# Variants of a minibinder against L-gulonolactone oxidase 3

A leucine near the C-terminal end of the target domain marked the binding site, forming a hydrophobic patch with nearby valines and a proline. The target was the FAD-binding PCMH-type domain of L-gulonolactone oxidase 3 from Arabidopsis thaliana, and the binder was an 81-residue minibinder whose three helices all touched that leucine.

Target sequence: KTCHAANVTYPTTEEDLRKAVAYAAEHNLKVKTVTKFSHTIPKLACPSGSDALLISTSKYNSVIEIEPELLTVTADSGVSLRELIEKVEGAGFSIGTSPYWEGVSIGGLISTGSHGSSWSGRGGSVHDHVVGISLVVPANQSEGFAKVVRLEEGRDDTLLNAVKVSLGVLGVISKVKLSIEKA

Starting binder: SILEENVELTYMILKDMKGSKALPPFIETAKEKIEEVKEMIEEAKANGDSEEDIAELEEMYRIFQEMLKIMLKELKRLEAQ

All structures and outcomes described here were computed, and none was checked by experiment. Each round applied its changes to the reference, meaning the best design up to that point, and was judged against it.

## Helix 1, the adjoining loop and helix 2

In round 1, E8T/T10F/T29W was predicted to weaken binding. In the starting design, binder Glu8 lay against target Thr158 and Leu159, while binder Thr10 and Thr29 only grazed the surface around target Leu170 and Val169. The variant could not be placed reliably. Two new aromatic rings may have crowded the interface, but their effect was inseparable from that of E8T.

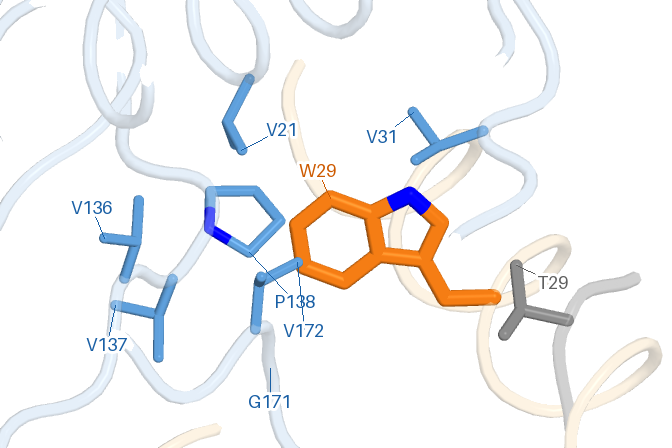
T29W is shown with target Val31, Val137 and Pro138, with the old side chain in gray, the new one in orange and target residues in blue. Each close-up shows one of several predicted models, with close polar atoms joined by dashes; only those that persist from model to model count as bonds in the text.

When N6M was modeled in round 2, the complex was about as stable as before. Binder Asn6 had rested on target Ala162, but the variant's placement was too uncertain to say what methionine did there. The starting design remained the reference.

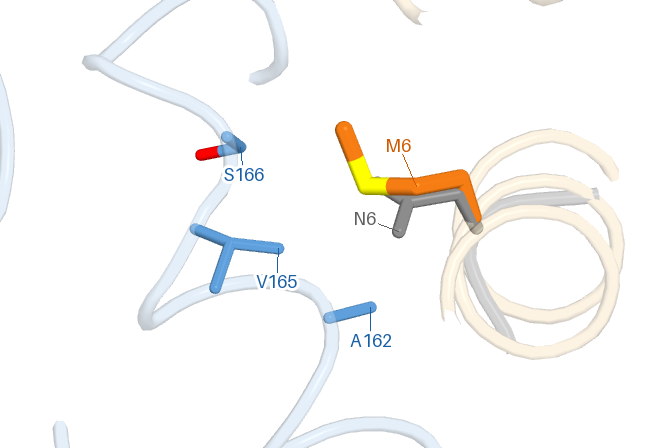
N6M is shown beside target Ala162, Val165 and Ser166.

Predicted binding after G19D, in round 3, was far better than that of the reference. Binder Gly19, in the loop after helix 1, had made no consistent contact. Asp19 formed hydrogen bonds, involving backbone atoms, with target Asn140 and Gln141, although binder Asp16 lost its backbone bond to Asn140. A short polar residue, less flexible than glycine, probably helped settle the binder's loop against this polar loop of the target. G19D was carried forward.

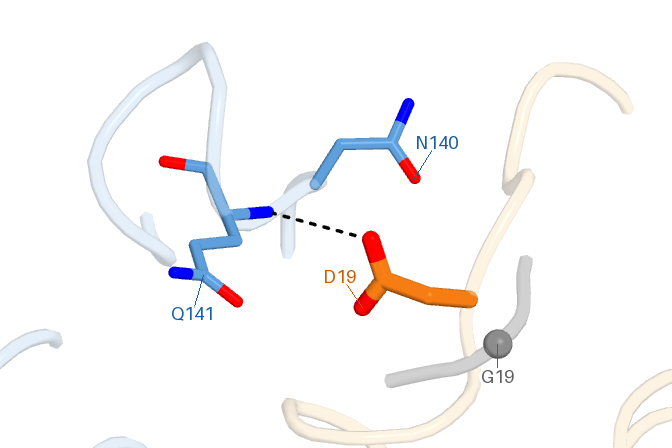
G19D is shown with target Asn140 and Gln141.

## The flanks of helices 2 and 3

With E36M in round 4, the reference was expected to remain the better binder. Glu36, on binder helix 2, had no regular partner, whereas Met36 reached target Thr112. However, binder Asp19 and Thr29 lost their hydrogen bonds to the backbone of target Gln141 and Val31, respectively. The added packing apparently did not repay those losses.

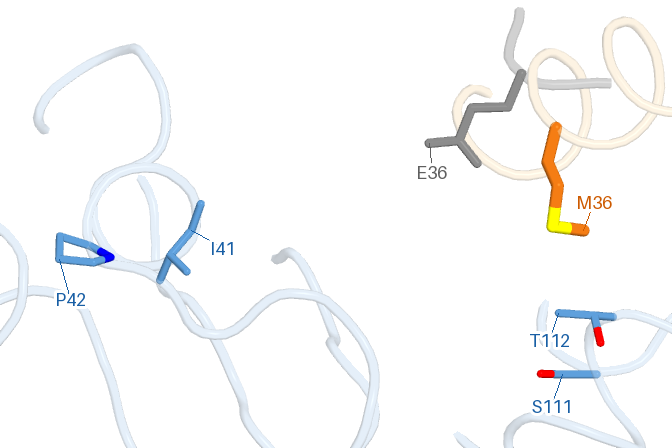
E36M is shown near target Ile41, Pro42, Ser111 and Thr112.

With D53T in round 5, the modeled binder gripped the target less well. Asp53, on binder helix 3, had made no lasting contact, and Thr53 leaned on target Trp119. As in the previous round, a new peripheral contact came with the loss of the hydrogen bond from binder Thr29 to target Val31, which may have contributed. Neither change was kept.

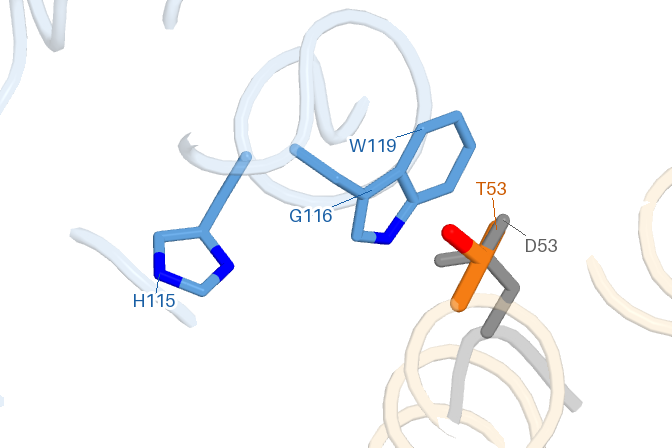
D53T is shown with target His115, Gly116 and Trp119.

In round 6, K21V/E32W/L57T was predicted to weaken binding greatly. In the reference, binder Lys21 touched target Glu26 and Phe145, binder Glu32 formed salt bridges with target Lys30 and Lys32, and binder Leu57 met target His115. No dependable arrangement emerged for the variant. Tryptophan could not have maintained the salt bridges, a plausible cost, although shortening the other two side chains may also have mattered.

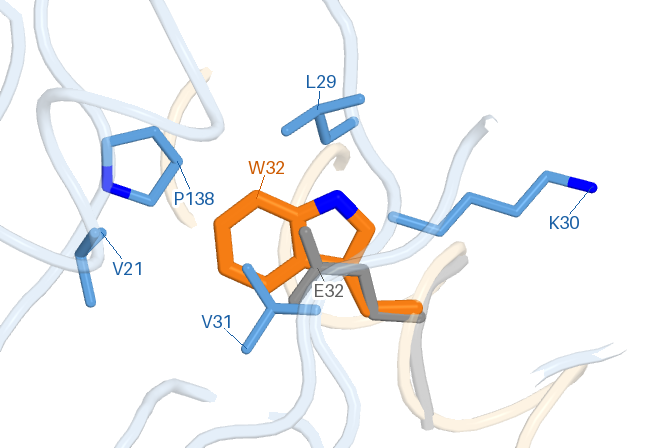
E32W is shown with target Leu29, Lys30 and Val31, with the old binder superimposed on the new pose.

When I13V/E28D/V37S was modeled in round 7, the complex was strongly destabilized. Binder Val13 retained the partners of Ile13, target Val137, Pro138 and Leu170, with a smaller side chain. Binder Asp28 hardly reached target Lys30, against which Glu28 had rested, and binder position 37 had no persistent contact in either form. Thinner packing on the hydrophobic patch, or poorer support within the binder from Ser37, could have been responsible.

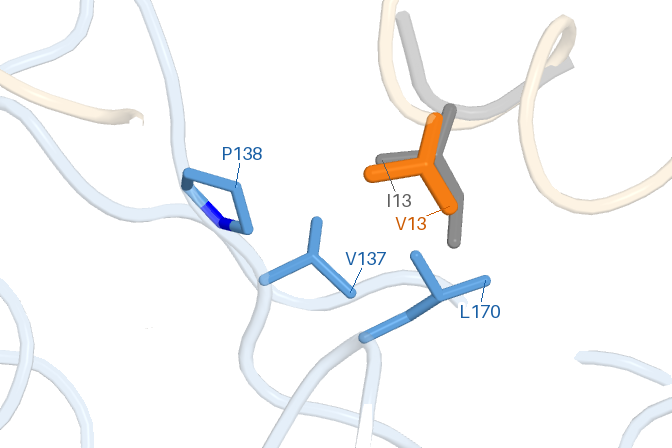
I13V is shown against target Val137, Pro138 and Leu170.

## The target surface from Thr158 to Leu170

Computed binding after N6W/K21V/A22I, in round 8, was far worse than that of the reference. Binder Asn6 had contacted target Ala162 and hydrogen-bonded to Ser166, binder Lys21 had touched target Glu26 and Phe145, and binder Ala22 had sat on target Pro138. The variant had no trustworthy placement. Added bulk at close contacts was one possible cause. K21V had now appeared in two very poor variants, but never alone.

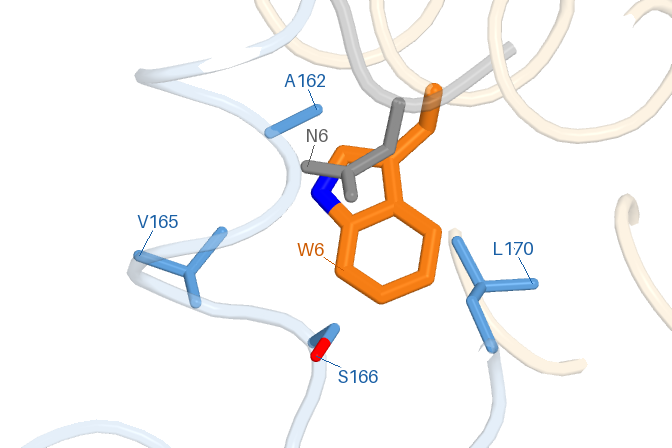
N6W is shown with target Ala162, Val165, Ser166 and Leu170.

In round 9, I2L/E52D/F64L left the reference as the better predicted binder. Binder Leu2 only brushed target Val165, which Ile2 had covered. Binder Leu64 kept the contact of Phe64 with target Val169 but lost Ser166, while binder position 52 stayed out of the interface. Looser packing at two sites may have added up, though no single change could be blamed.

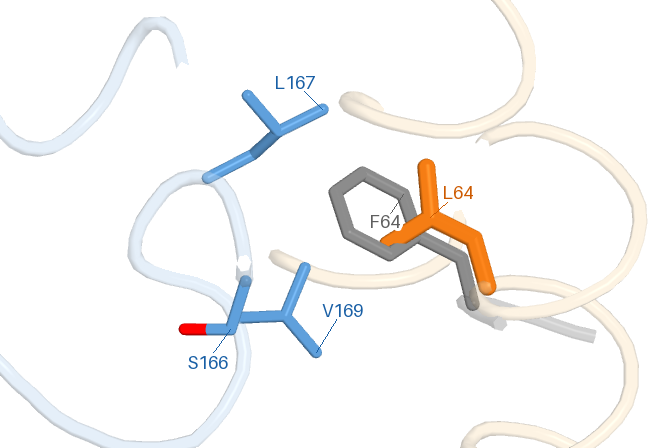
F64L is shown beside target Ser166, Leu167 and Val169.

With A30T in round 10, the binder was predicted to grip the target slightly better. Ala30, on binder helix 2, had scarcely reached target Val169, whereas Thr30 packed against it. The branched side chain probably filled a small gap, at the price of a few contacts elsewhere. A30T joined G19D in the reference.

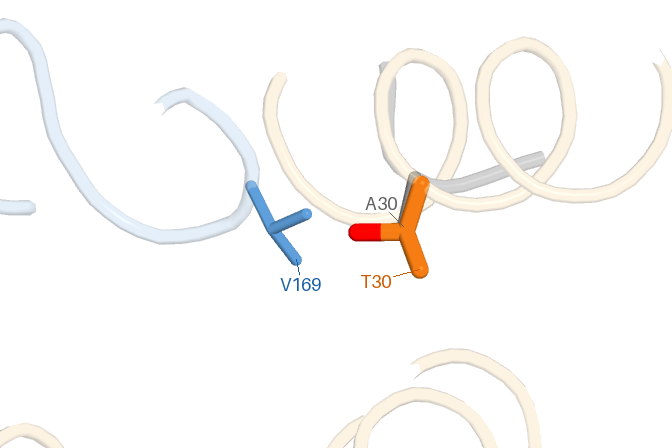
A30T is shown next to target Val169.

In round 11, the prediction was that E5G probably weakened binding. Binder Glu5 had lain against target Thr158, while Gly5 made only glancing contact with Thr158, Leu159 and Ala162. Binder Leu9 and Met12 also lost packing on this stretch, although Ile2 gained some nearby. Glycine offers no side chain and tends to loosen helices, either of which could explain a decline. The change was dropped.

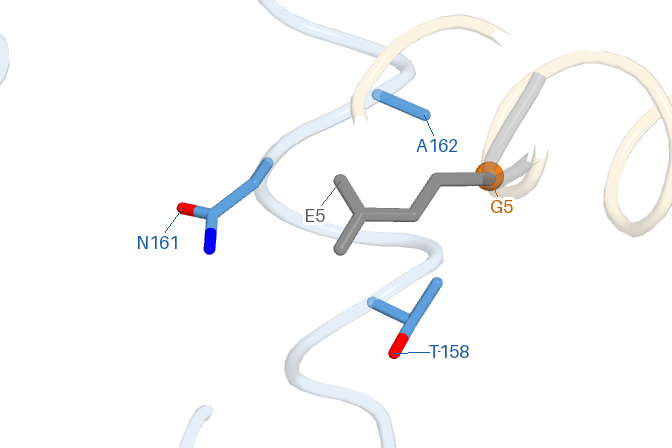
E5G is shown with target Thr158, Asn161 and Ala162.

## The Pro138 patch and the surrounding rim

When N6S/F26M/D53E was modeled in round 12, the complex was stabilized. Binder Ser6 lost the hydrogen bond that Asn6 had made to target Ser166. Binder Met26 still covered target Pro138 and Leu170, without the additional contacts of Phe26 to target Val21 and Gly171. Binder Glu53, longer than the unengaged Asp53, formed a salt bridge with target Arg122. Elsewhere, binder Asp16 gained a backbone hydrogen bond with target Asn140 and a salt bridge with Lys147. This round alone could not apportion the benefit, and all three changes were carried forward.

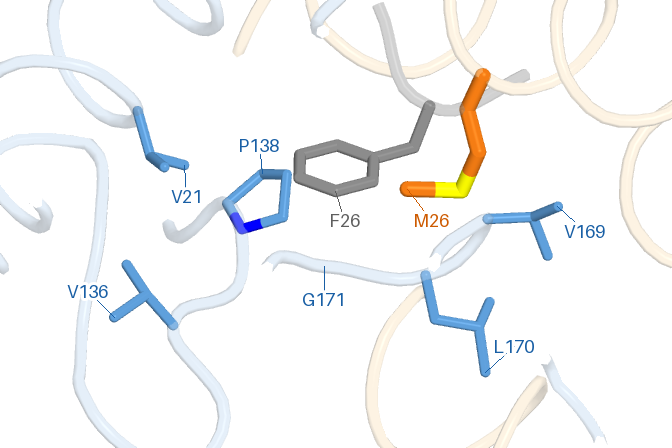
F26M is shown among target Val21, Pro138, Leu170 and Gly171.

Predicted binding after E5A/E53Y/M60E, in round 13, was better than that of the reference. Binder Ala5 exchanged the contact of Glu5 with target Thr158 for packing on Leu159, Asn161 and Ala162. Unlike glycine, alanine supplied a methyl group and suited the helix. Binder Tyr53 gave up the salt bridge and lay against target His115. Where binder Met60 had lacked a stable partner, Glu60 hydrogen-bonded to both the backbone and side chain of target Ser114 and touched Val165. Any of these could have helped, and the variant became the reference.

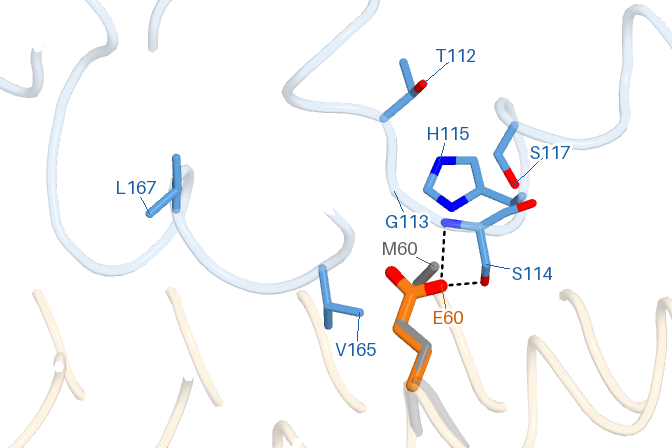
M60E is shown with target Ser114, His115 and Val165.

With P25L in round 14, the variant was expected to match the reference. Leu25, early in binder helix 2, met the same residues as Pro25, namely target Asn28, Leu29 and Lys30. This edge seemed to accept either nonpolar side chain, and proline was retained.

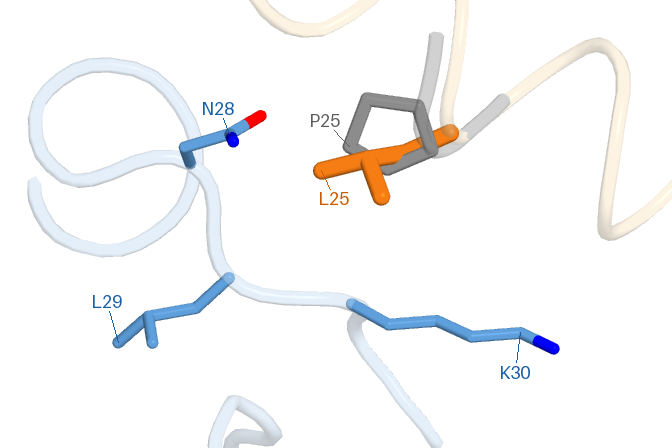
P25L is shown against target Asn28, Leu29 and Lys30.

With K21F/T30M/E60H in round 15, the modeled binder held the target less well. Binder Phe21 preserved the contacts of Lys21 with target Ala25, Glu26 and Asn28, adding a backbone hydrogen bond to the last. Binder Met30 pressed on target Val169, which Thr30 only skimmed in this reference. Binder His60 touched target Trp119 but lost the bonds to Ser114 and the packing on Val165. That loss was a likely cost, though it was not isolated, and the changes were discarded.

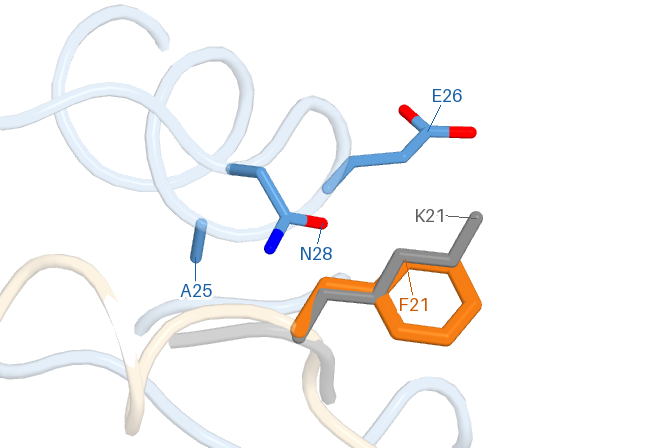
K21F is shown with target Ala25, Glu26 and Asn28.

In round 16, M26F was predicted to weaken binding greatly. Both binder side chains lay on target Pro138 and Leu170, so their immediate partners did not explain the difference. Farther away, binder Leu9 lost target Leu170, and binder Asp16 lost its bonds to target Asn140 and Lys147, reversing gains from round 12. The rigid ring may have altered how helix 1 was seated, where flexible methionine could adapt. This single change suggested that Met26 had contributed to the earlier improvement, and methionine stayed.

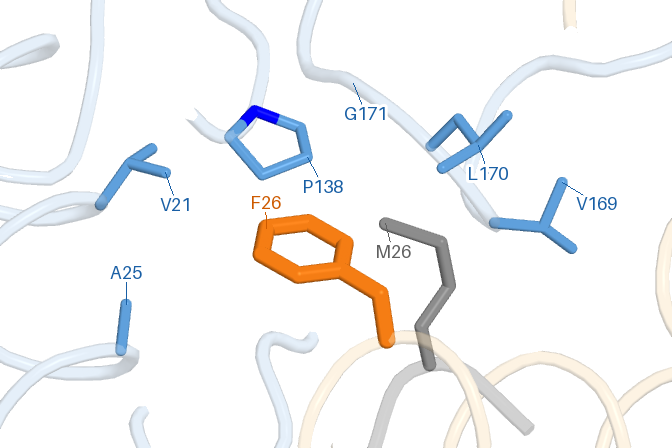
M26F is shown among target Pro138, Val169 and Leu170.

## Around target Ser166 and Ser114

When F64L was modeled alone in round 17, the stability of the complex was essentially unaffected. Binder Phe64 had touched target Val165, Ser166 and Val169, whereas Leu64 touched only Val169. A smaller hydrophobic residue therefore seemed sufficient. The decline in round 9 may have owed more to its other changes, although the reference then was different. Phe64 was retained.

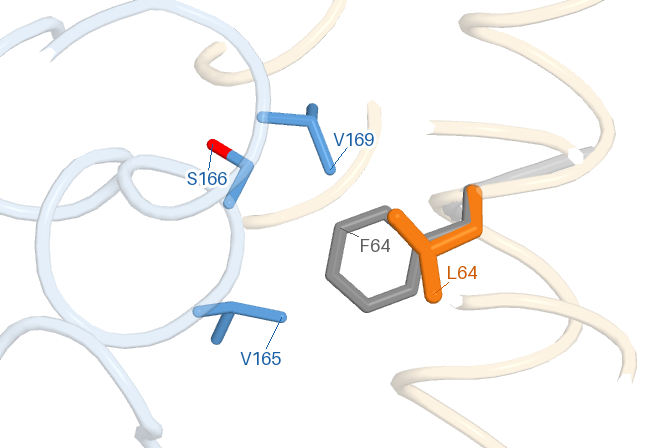
F64L is shown with target Val165, Ser166 and Val169.

Computed binding after S6N, in round 18, was on par with that of the reference. Binder Ser6 hydrogen-bonded to target Ser166 in this background. Asn6 did so too, adding a bond to that residue's backbone and packing against it and target Ala162. The extra contacts brought no evident advantage, suggesting that either small polar residue served. Ser6 was kept.

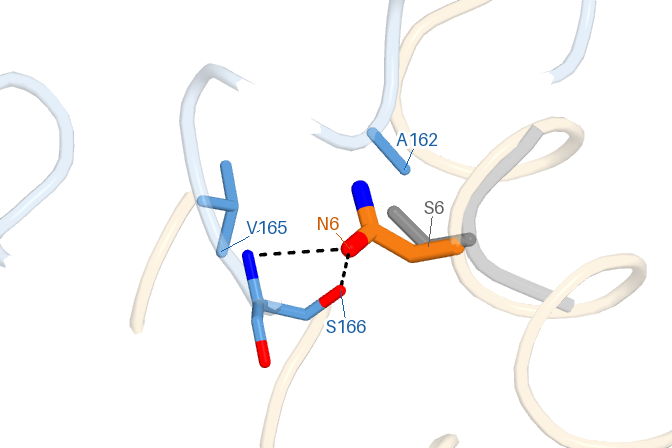
S6N is shown beside target Ala162, Val165 and Ser166.

With E60S in round 19, the variant was predicted to equal the reference as a binder. Binder Ser60 kept the hydrogen bond to the backbone of target Ser114 but lost the bond to its side chain and the contact with Val165. Glutamate and serine shared this backbone bond, while methionine and histidine lacked it, so it may have been the useful feature of the position. Glu60 remained.

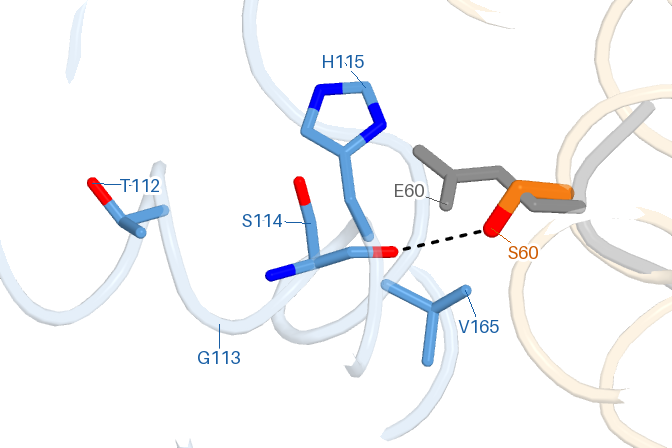
E60S is shown with target Ser114, His115 and Val165.

## The interface as a whole

The best design overall was the reference established in round 13, which carried E5A/N6S/G19D/F26M/A30T/D53Y/M60E relative to the start. Its predicted binding was far better than that of the starting binder, and its interface was modeled with confidence.

Final binder: SILEASVELTYMILKDMKDSKALPPMIETTKEKIEEVKEMIEEAKANGDSEEYIAELEEEYRIFQEMLKIMLKELKRLEAQ

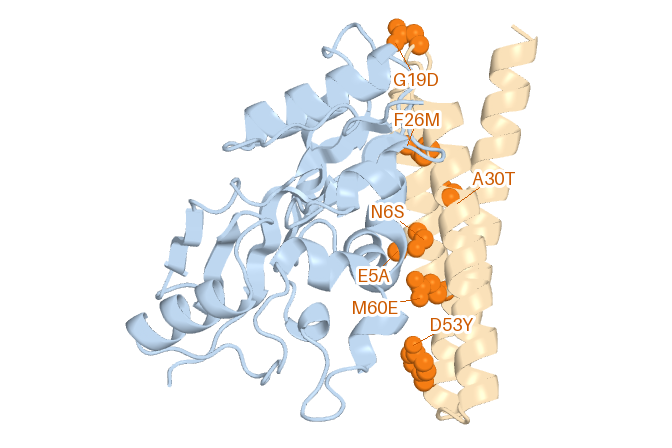
The whole final complex is shown with the target in pale blue, the binder in pale orange and the side chains that differ from the start as orange spheres.

The predictions favored a binder that covered target Pro138, Val169 and Leu170 with mostly hydrophobic side chains, among them binder Leu9, Ile13, Met26, Phe64 and Met67, while fastening to the adjacent polar loop. The clearest preferences were for flexible methionine over phenylalanine at binder position 26, and for aspartate over glycine at position 19, facing target Asn140 and Gln141. Binder Asp16 and Glu32 supplied acidic partners for target Lys147 and Lys30.

Elsewhere on the binder, the predictions slightly favored threonine at position 30, and accepted serine or asparagine at 6, proline or leucine at 25, and phenylalanine or leucine at 64. Position 60 appeared to suit a residue able to hydrogen-bond to the backbone of target Ser114. Binder Ala5 and Tyr53 were supported only as parts of a combination.

The predictions argued against methionine at binder position 36, threonine at 53 and probably glycine at 5. They also disfavored combinations that put large aromatic residues at positions 6, 10, 29 or 32, or that trimmed positions 13, 28 and 37 together. An added contact at the rim was often no gain when established hydrogen bonds were lost with it.